Client: The target is a rosid RRM domain-containing protein: MPPSAPIAAPSSYVPVQNVKDNPPCNTLFIGNLGENINEEELRSLLSAQPGFKQMKILRQERHTVCFIEFEDVNSATNVHHNLQGAVIPSSGSVGMRIQYPF

My starting antibody Fv is: VH: QVQLVQSGAEVKKPGSSVKVSCEASGVSLDGGAISWVRQAPGQGLEWMGGIIPVLDTTNYAQKFQGRVTITADGLTSTVYMELSRLRSEDTAVYFCARKPSTEGELIPGFDIWGQGTMVTVSA VL: DIQMTQSPSSLSASVGDRVTITCRASQSIGSYLNWYQQKPGKAPSLLIFSASSLHSGVPSRFSGSGSGTDFTLTISSLQPEDFATYYCQQGLNPPYTFGQGTKVEIK

Co-folded model of the target and the binder:
Amino acid sequence: MPPSAPIAAPSSYVPVQNVKDNPPCNTLFIGNLGENINEEELRSLLSAQPGFKQMKILRQERHTVCFIEFEDVNSATNVHHNLQGAVIPSSGSVGMRIQYPF
Amino acid sequence: QVQLVQSGAEVKKPGSSVKVSCEASGVSLDGGAISWVRQAPGQGLEWMGGIIPVLDTTNYAQKFQGRVTITADGLTSTVYMELSRLRSEDTAVYFCARKPSTEGELIPGFDIWGQGTMVTVSA
Amino acid sequence: DIQMTQSPSSLSASVGDRVTITCRASQSIGSYLNWYQQKPGKAPSLLIFSASSLHSGVPSRFSGSGSGTDFTLTISSLQPEDFATYYCQQGLNPPYTFGQGTKVEIK
Repeated sequence: MPPSAPIAAPSSYVPVQNVKDNPPCNTLFIGNLGENINEEELRSLLSAQPGFKQMKILRQERHTVCFIEFEDVNSATNVHHNLQGAVIPSSGSVGMRIQYPF
Repeated sequence: QVQLVQSGAEVKKPGSSVKVSCEASGVSLDGGAISWVRQAPGQGLEWMGGIIPVLDTTNYAQKFQGRVTITADGLTSTVYMELSRLRSEDTAVYFCARKPSTEGELIPGFDIWGQGTMVTVSA
Repeated sequence: DIQMTQSPSSLSASVGDRVTITCRASQSIGSYLNWYQQKPGKAPSLLIFSASSLHSGVPSRFSGSGSGTDFTLTISSLQPEDFATYYCQQGLNPPYTFGQGTKVEIK
């Protein structure tokens, strides 16, 4: 059953610096989330991705990060590519930085 | 300020198991992945496996698959490594190591290491 | 598994010398290569990640180069605190294998 609110979608994309990353795996680390990111918006976007298995949003004092697991490496790689630099409306003007954590 | 503090040295008999702890001090475990790396006396470094504590997702080197178990307790900010069916060849210093998260970015290297735990396996 | 071979296994050098350590991977690892320094009785410390990126707090006399299969760690002017064992590590495919190490000793 879809949520009662519209499923979140990126409002835009910004270039993310070519960051040093770990090799592909079935898990992603997502950083560069705005201090006031709406967790439901983020969850709506990410849980709709093909192959989604689980996620954890972690609020720390000055920033929010997210770990997300997919059923397989291909699903994670697609999200790593397709959502790199995506701007979620509640994150302001910053784009997501998506990296492999292993 | 961020430190990984490991449990103390252990002396074990062949066939037994050892469980080494790695406690994060100064930050919670939700800052990244924790790996275990061992070093036999006079030898090099060997990656054993790792865990992403918040997801409880593990990745083990095939050499240790079936003998190693890595777990996390988010309440105590502690990761554990248990190695079973010990042999004399398992005598080594066991390190935990972390890939840090800095302002929403990971670097692909182990920059924070525990002090090491000597495990001696002898009859 | 990706094999990592360091050369030399050991060397003797004087303070002020330029030291070069090489690392060869058995297959291409792109730039997924890290360098660590380890002193006796201590945990390793990260010097260089992603082949050439200097980790925070590491002196600029350390540098890394290479990609693919051949990599080099250079210490431009060896200091007394640099006598240690150095390890390369590939970070491309588990198991994340290390080289056998290069011990740098005082002459």

How does it sit?

Consultant: The structures and binding outcomes here are all computed predictions, not measurements. Numbering is sequential along the heavy chain (HC) and light chain (LC). HC Ile52, Val54 and Leu55 in CDR-H2 cover the target's sheet around Phe67. CDR-H3 reaches target Phe29 and the loops at Lys20 to Asn22 and Pro101 to Phe102. LC Tyr32 and Phe49 meet the first of those loops.

Client: Would HC I52V with LC F49W hurt binding?

Consultant: No, likely no real effect. The shorter HC Val52 loses target Thr27 but keeps Phe67, Pro101 and Phe102. At framework position LC 49, either ring lies against target Lys20. We keep the starting design.

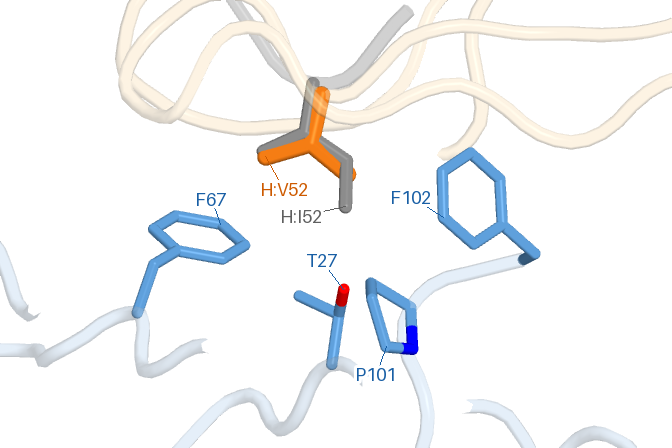
HC I52V beside target Thr27, Phe67, Pro101 and Phe102, with the old side chain gray, the new one orange and the target blue. Each close-up shows one of several predicted models, with close polar atoms joined by dashes; the text follows the consensus of the predictions, so the two can differ.

Client: Is the HC G32V and A33S variant a poorer binder?

Consultant: No, it is predicted to be equivalent, and we leave it aside. In CDR-H1, HC 32 only grazes target Phe67 either way. HC 33 trades packing on target Phe102 for a hydrogen bond to Pro101's backbone, perhaps an even exchange.

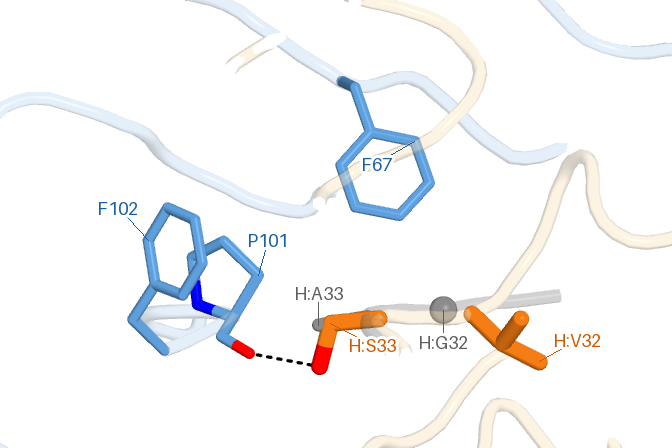
HC G32V and A33S near target Phe67, Pro101 and Phe102.

Client: Evaluate HC G32D with I51Y: better, worse or equivalent?

Consultant: Equivalent, by prediction, so neither is kept. Before and after, HC 32 only skims target Phe67, and HC 51 only skims Phe102. HC Ala33 loses its Phe102 contact at no evident cost.

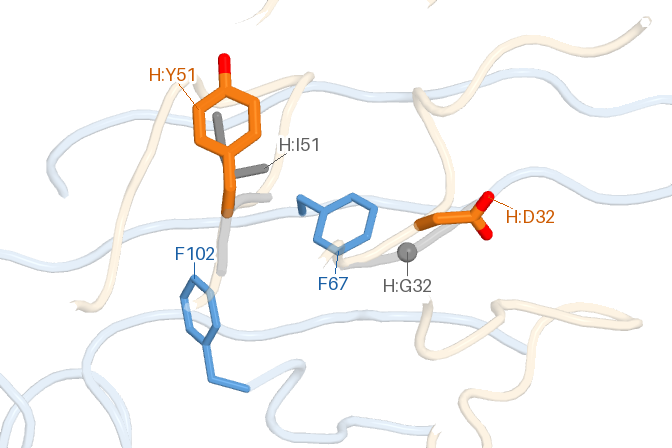
HC G32D and I51Y near target Phe67 and Phe102.

Client: Does HC S101E with LC L92Y strengthen the hold?

Consultant: No, predicted binding gets weaker. HC Ser101 in CDR-H3 rests on target Phe29, while LC Leu92 in CDR-L3 brushes Pro23. The variant has no reliable placement, so contacts cannot explain the loss, though a larger side chain may fit poorly beside Phe29.

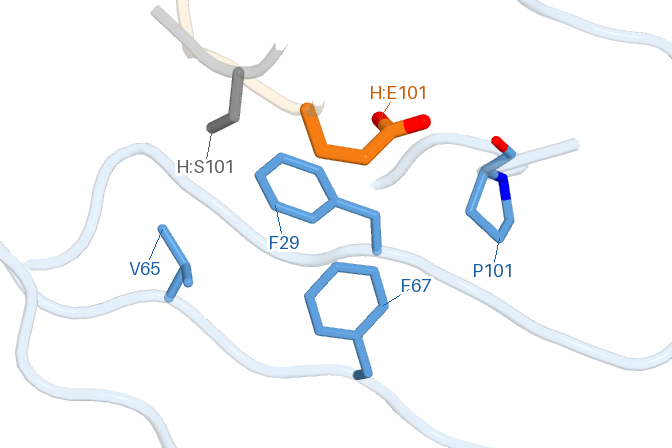
HC S101E with target Phe29, Val65, Phe67 and Pro101.

Client: True or false: HC V54W with S101R would favor binding.

Consultant: False; it is predicted to disfavor binding strongly. HC Val54 fits against target Lys56, Leu58 and Phe67, and HC Ser101 against Phe29. Both replacements add much bulk, so crowding is plausible, but the variant's position is too uncertain to tell.

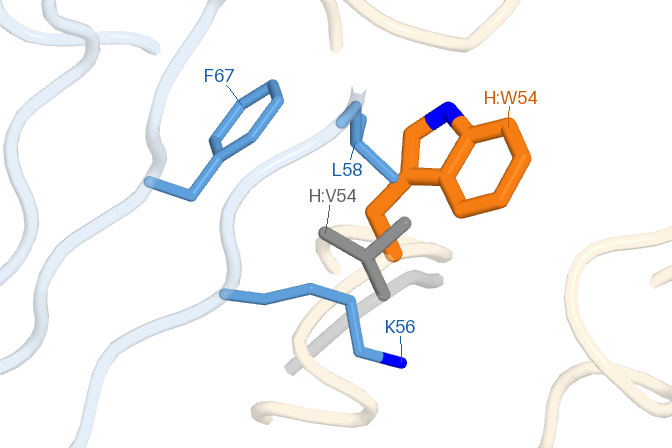
HC V54W with target Lys56, Leu58 and Phe67.

Client: Is this binder improved by HC L55I with E105D?

Consultant: It appears not; predicted binding worsens. At HC 55, isoleucine gains target Ile68 but loses Met55 and leucine's backbone hydrogen bond to Gln54. HC 105 goes from packing on target Arg97 to a salt bridge with it. The binder also shifts, breaking HC Lys99's bond to target Asn22. Those losses may outweigh the charge pair.

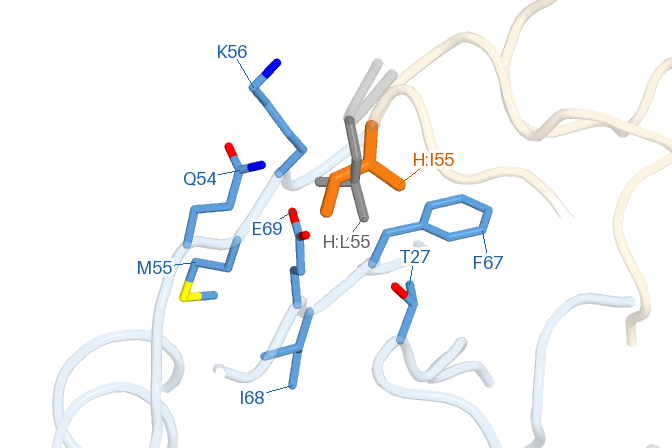
HC L55I with target Gln54, Met55, Lys56, Phe67 and Ile68.

Client: Would HC L106F with LC L92N hurt binding?

Consultant: No, it is predicted to help, and this becomes the best design so far. HC Phe106 keeps leucine's packing on target Phe29, Gln99 and Pro101 and adds Tyr100, though a backbone bond to Gln99 goes. A broad ring plausibly suits this aromatic, proline-lined patch. LC 92 still only brushes target Pro23, but its share cannot be separated.

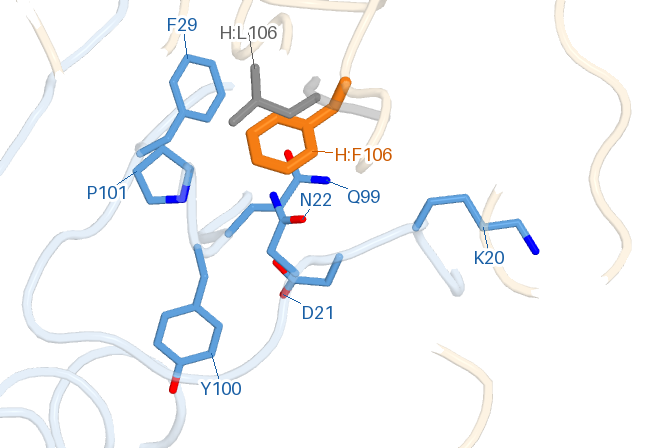
HC L106F with target Phe29, Gln99, Tyr100 and Pro101.

Client: Is the HC T57R and F106L variant poorer than that design?

Consultant: Yes, it is predicted to be poorer. HC Arg57 turns threonine's hydrogen bond with target Glu69 into a salt bridge and reaches Asn26 and Phe102. However, HC Leu106 gives up target Tyr100, and HC Leu55 loses Met55, Ile68 and its Gln54 bond. Again, a new salt bridge seems not to cover the losses.

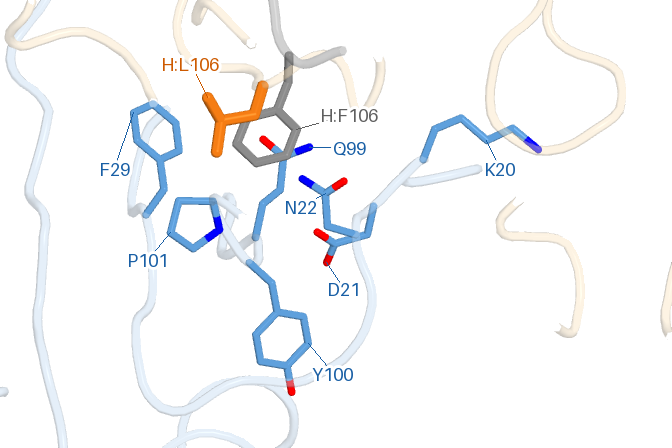
HC F106L with target Phe29, Gln99, Tyr100 and Pro101.

Client: How does HC I52M with LC G91K rate: better, worse or equivalent?

Consultant: Worse, as modelled. HC Met52 keeps isoleucine's partners. LC 91 in CDR-L3 goes from grazing target Pro23 to grazing Asn22 and Phe102 as well. HC Phe106 loses target Tyr100 and HC Pro108 loses Asp21, so CDR-H3 may be disturbed.

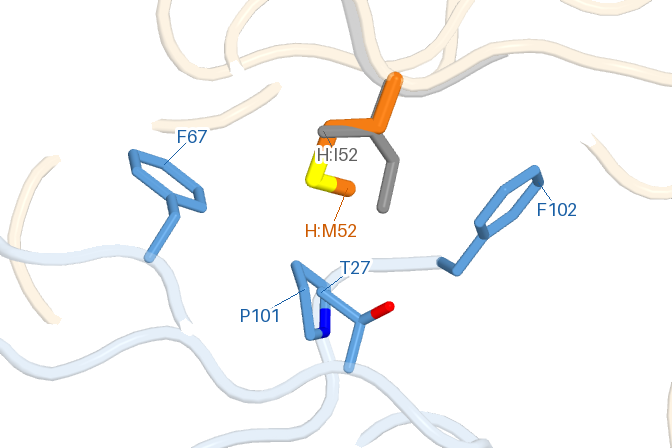
HC I52M with target Thr27, Phe67, Pro101 and Phe102.

Client: Does HC K99I with F106N strengthen binding?

Consultant: No, it is expected to weaken. HC Ile99 still touches target Phe102 but lacks the amine that bonds to Asn22 and Phe102's backbone. HC Asn106 leaves the aromatic patch to hydrogen-bond with target Lys20 and Asp21, apparently too little compensation.

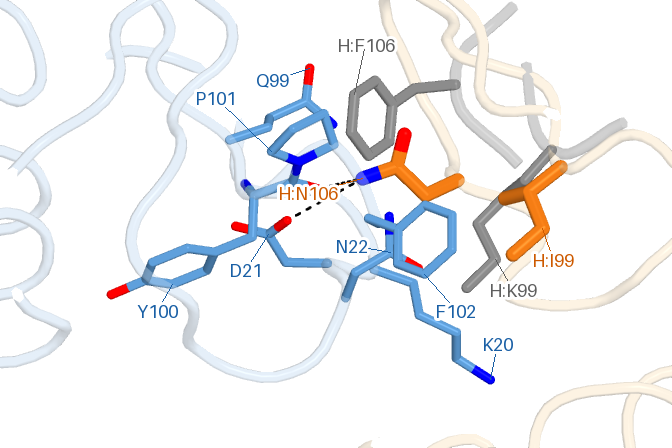
HC K99I and F106N with target Lys20, Asp21, Asn22, Tyr100 and Phe102.

Client: True or false: LC F49W with G91S would favor binding.

Consultant: False; the prediction is weaker binding. LC Trp49 loosens the packing on target Lys20, and LC Ser91, like glycine, hardly reaches Pro23. HC Phe106 loses target Tyr100 and gains Phe67. LC F49W is tolerated in the first trial, which casts suspicion on LC G91S, though the backgrounds differ.

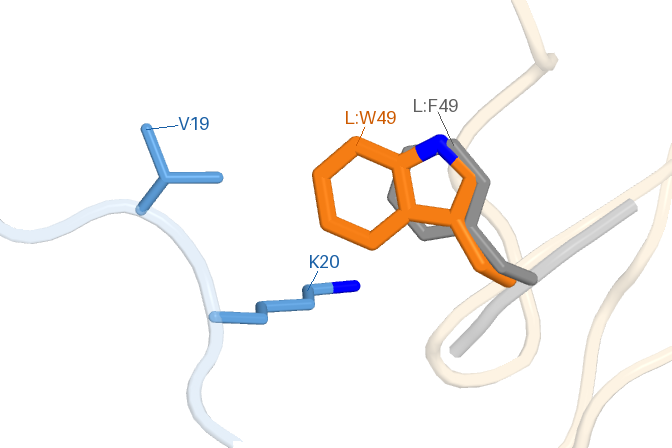
LC F49W with target Val19 and Lys20.

Client: Do HC G50L and K99V improve the binder?

Consultant: It appears not; modelled binding worsens. HC Leu50 in CDR-H2 packs against target Phe102, which glycine only skims. But HC Val99 has no lasting target contact, and both lysine hydrogen bonds vanish. Added nonpolar packing seems a poor substitute.

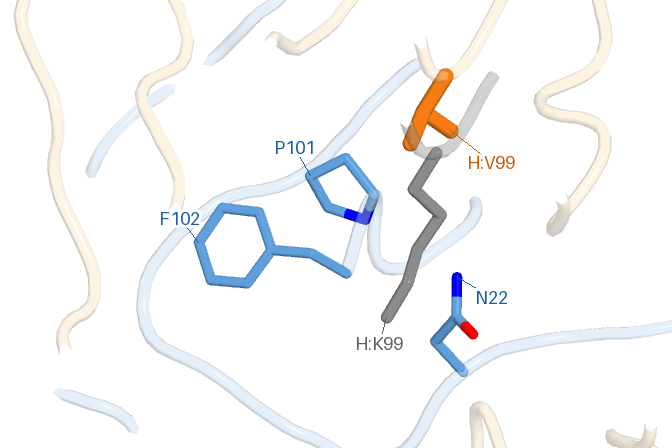
HC K99V with target Asn22, Pro101 and Phe102.

Client: Would HC G104E with LC N93Y hurt binding?

Consultant: No, it is predicted to help greatly, giving a new best design so far. HC Gly104 has no lasting contact, whereas glutamate's carboxylate hydrogen-bonds to target His63. HC Phe106 also gains target Lys20 and Asp21. LC 93 makes no stable contact either way, so the glutamate is the likelier cause, although neither replacement is tried alone.

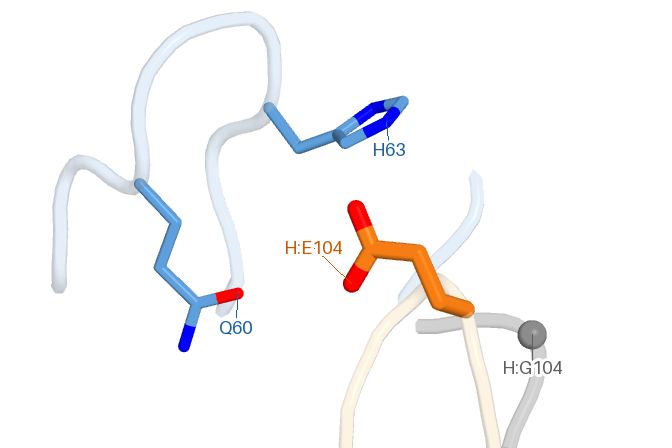
HC G104E with target Gln60 and His63.

Client: Is the HC S101L and F106L variant poorer than this new design?

Consultant: Yes, a poorer binder by prediction. HC Leu101 keeps target Phe29 but swaps serine's Phe67 contact for Pro101. HC Leu106 loses target Phe29, Tyr100 and Pro101, suggesting it cannot span the patch as the ring does.

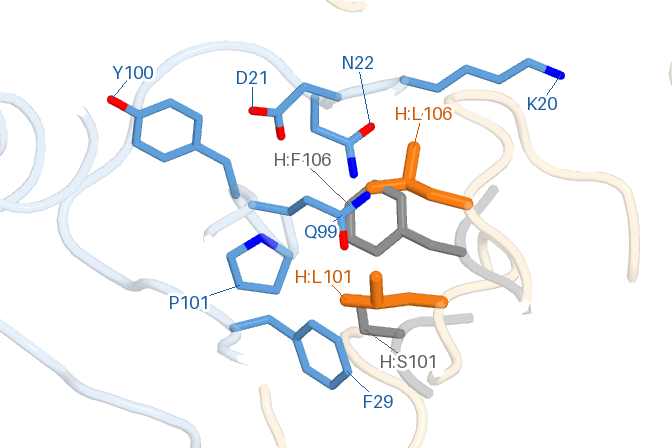
HC S101L and F106L with target Phe29, Gln99, Tyr100 and Pro101.

Client: Evaluate HC F106L with LC G91K.

Consultant: A far worse binder, as predicted here. HC Leu106 retains target Phe29 and Pro101 but loses Lys20, Asp21 and Tyr100. Its backbone bond to Gln99 and a new bond from LC Lys91 to target Phe102's backbone apparently cannot compensate.

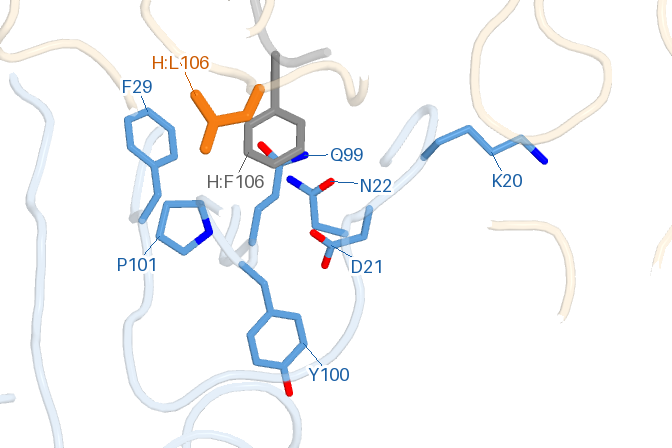
HC F106L with target Lys20, Asp21, Phe29, Tyr100 and Pro101.

Client: Does HC S101L with LC G91K strengthen the hold?

Consultant: No, computed binding gets weaker. HC Leu101 trades target Phe29 for Pro101, and LC Lys91 only grazes Asn22, Pro23 and Phe102. HC Leu55 and Phe106 both shed contacts, hinting that bulk at these small positions unsettles the wider fit.

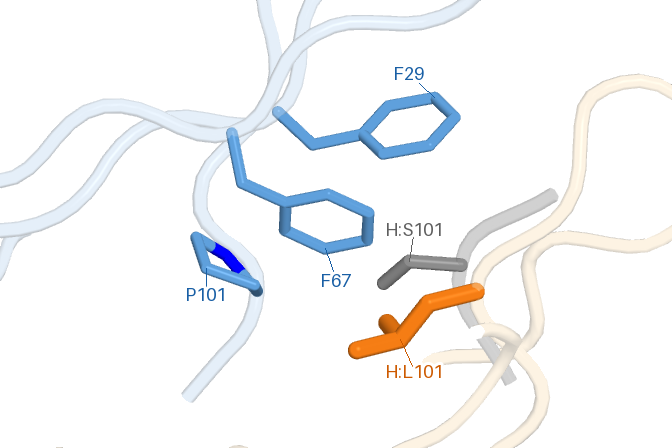
HC S101L with target Phe29, Phe67 and Pro101.

Client: True or false: HC I52M with F106L would favor binding.

Consultant: False; it is expected to disfavor binding. HC Met52 again preserves isoleucine's contacts, while HC Leu106 keeps only target Asp21 and Gln99. Lost ring packing is the more visible explanation, though methionine may contribute.

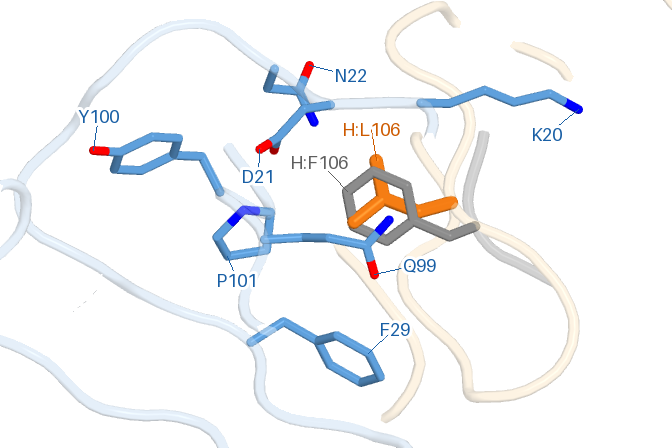
HC I52M's partner replacement, HC F106L, with target Asp21, Phe29, Gln99, Tyr100 and Pro101.

Client: Which design is best overall?

Consultant: The one carrying HC G104E and L106F with LC L92N and N93Y, predicted to bind far better than the start, with a confidently modelled interface: VH: QVQLVQSGAEVKKPGSSVKVSCEASGVSLDGGAISWVRQAPGQGLEWMGGIIPVLDTTNYAQKFQGRVTITADGLTSTVYMELSRLRSEDTAVYFCARKPSTEEEFIPGFDIWGQGTMVTVSA VL: DIQMTQSPSSLSASVGDRVTITCRASQSIGSYLNWYQQKPGKAPSLLIFSASSLHSGVPSRFSGSGSGTDFTLTISSLQPEDFATYYCQQGNYPPYTFGQGTKVEIK

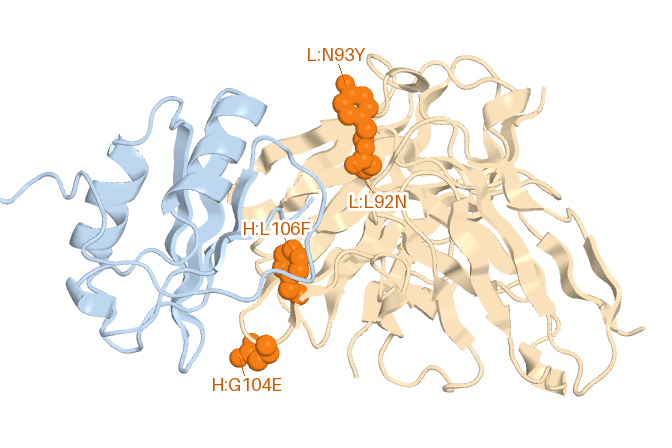
The final complex, with the target pale blue, the binder pale orange and side chains that differ from the start as orange spheres.

Client: What does this target want from a binder?

Consultant: The predictions favor compact, branched hydrophobic residues at HC 52, 54 and 55 over the sheet around target Phe67, with HC Thr57 bonding to Glu69. In CDR-H3 they favor lysine at HC 99 for target Asn22 and Phe102's backbone, a small serine at HC 101 by Phe29, and an aromatic ring at HC 106 across Phe29 and Gln99 to Pro101. Acidic residues suit the neighboring edge, where HC Glu104 bonds to target His63 and HC Glu103 pairs with Arg97.

They disfavor bulk at HC 54 or 101, any side chain tried at LC 91, nonpolar residues at HC 99, a smaller residue at HC 106, and salt bridges gained at the expense of existing contacts. Every replacement comes paired with another, so these preferences are inferences, firmest where several trials agree.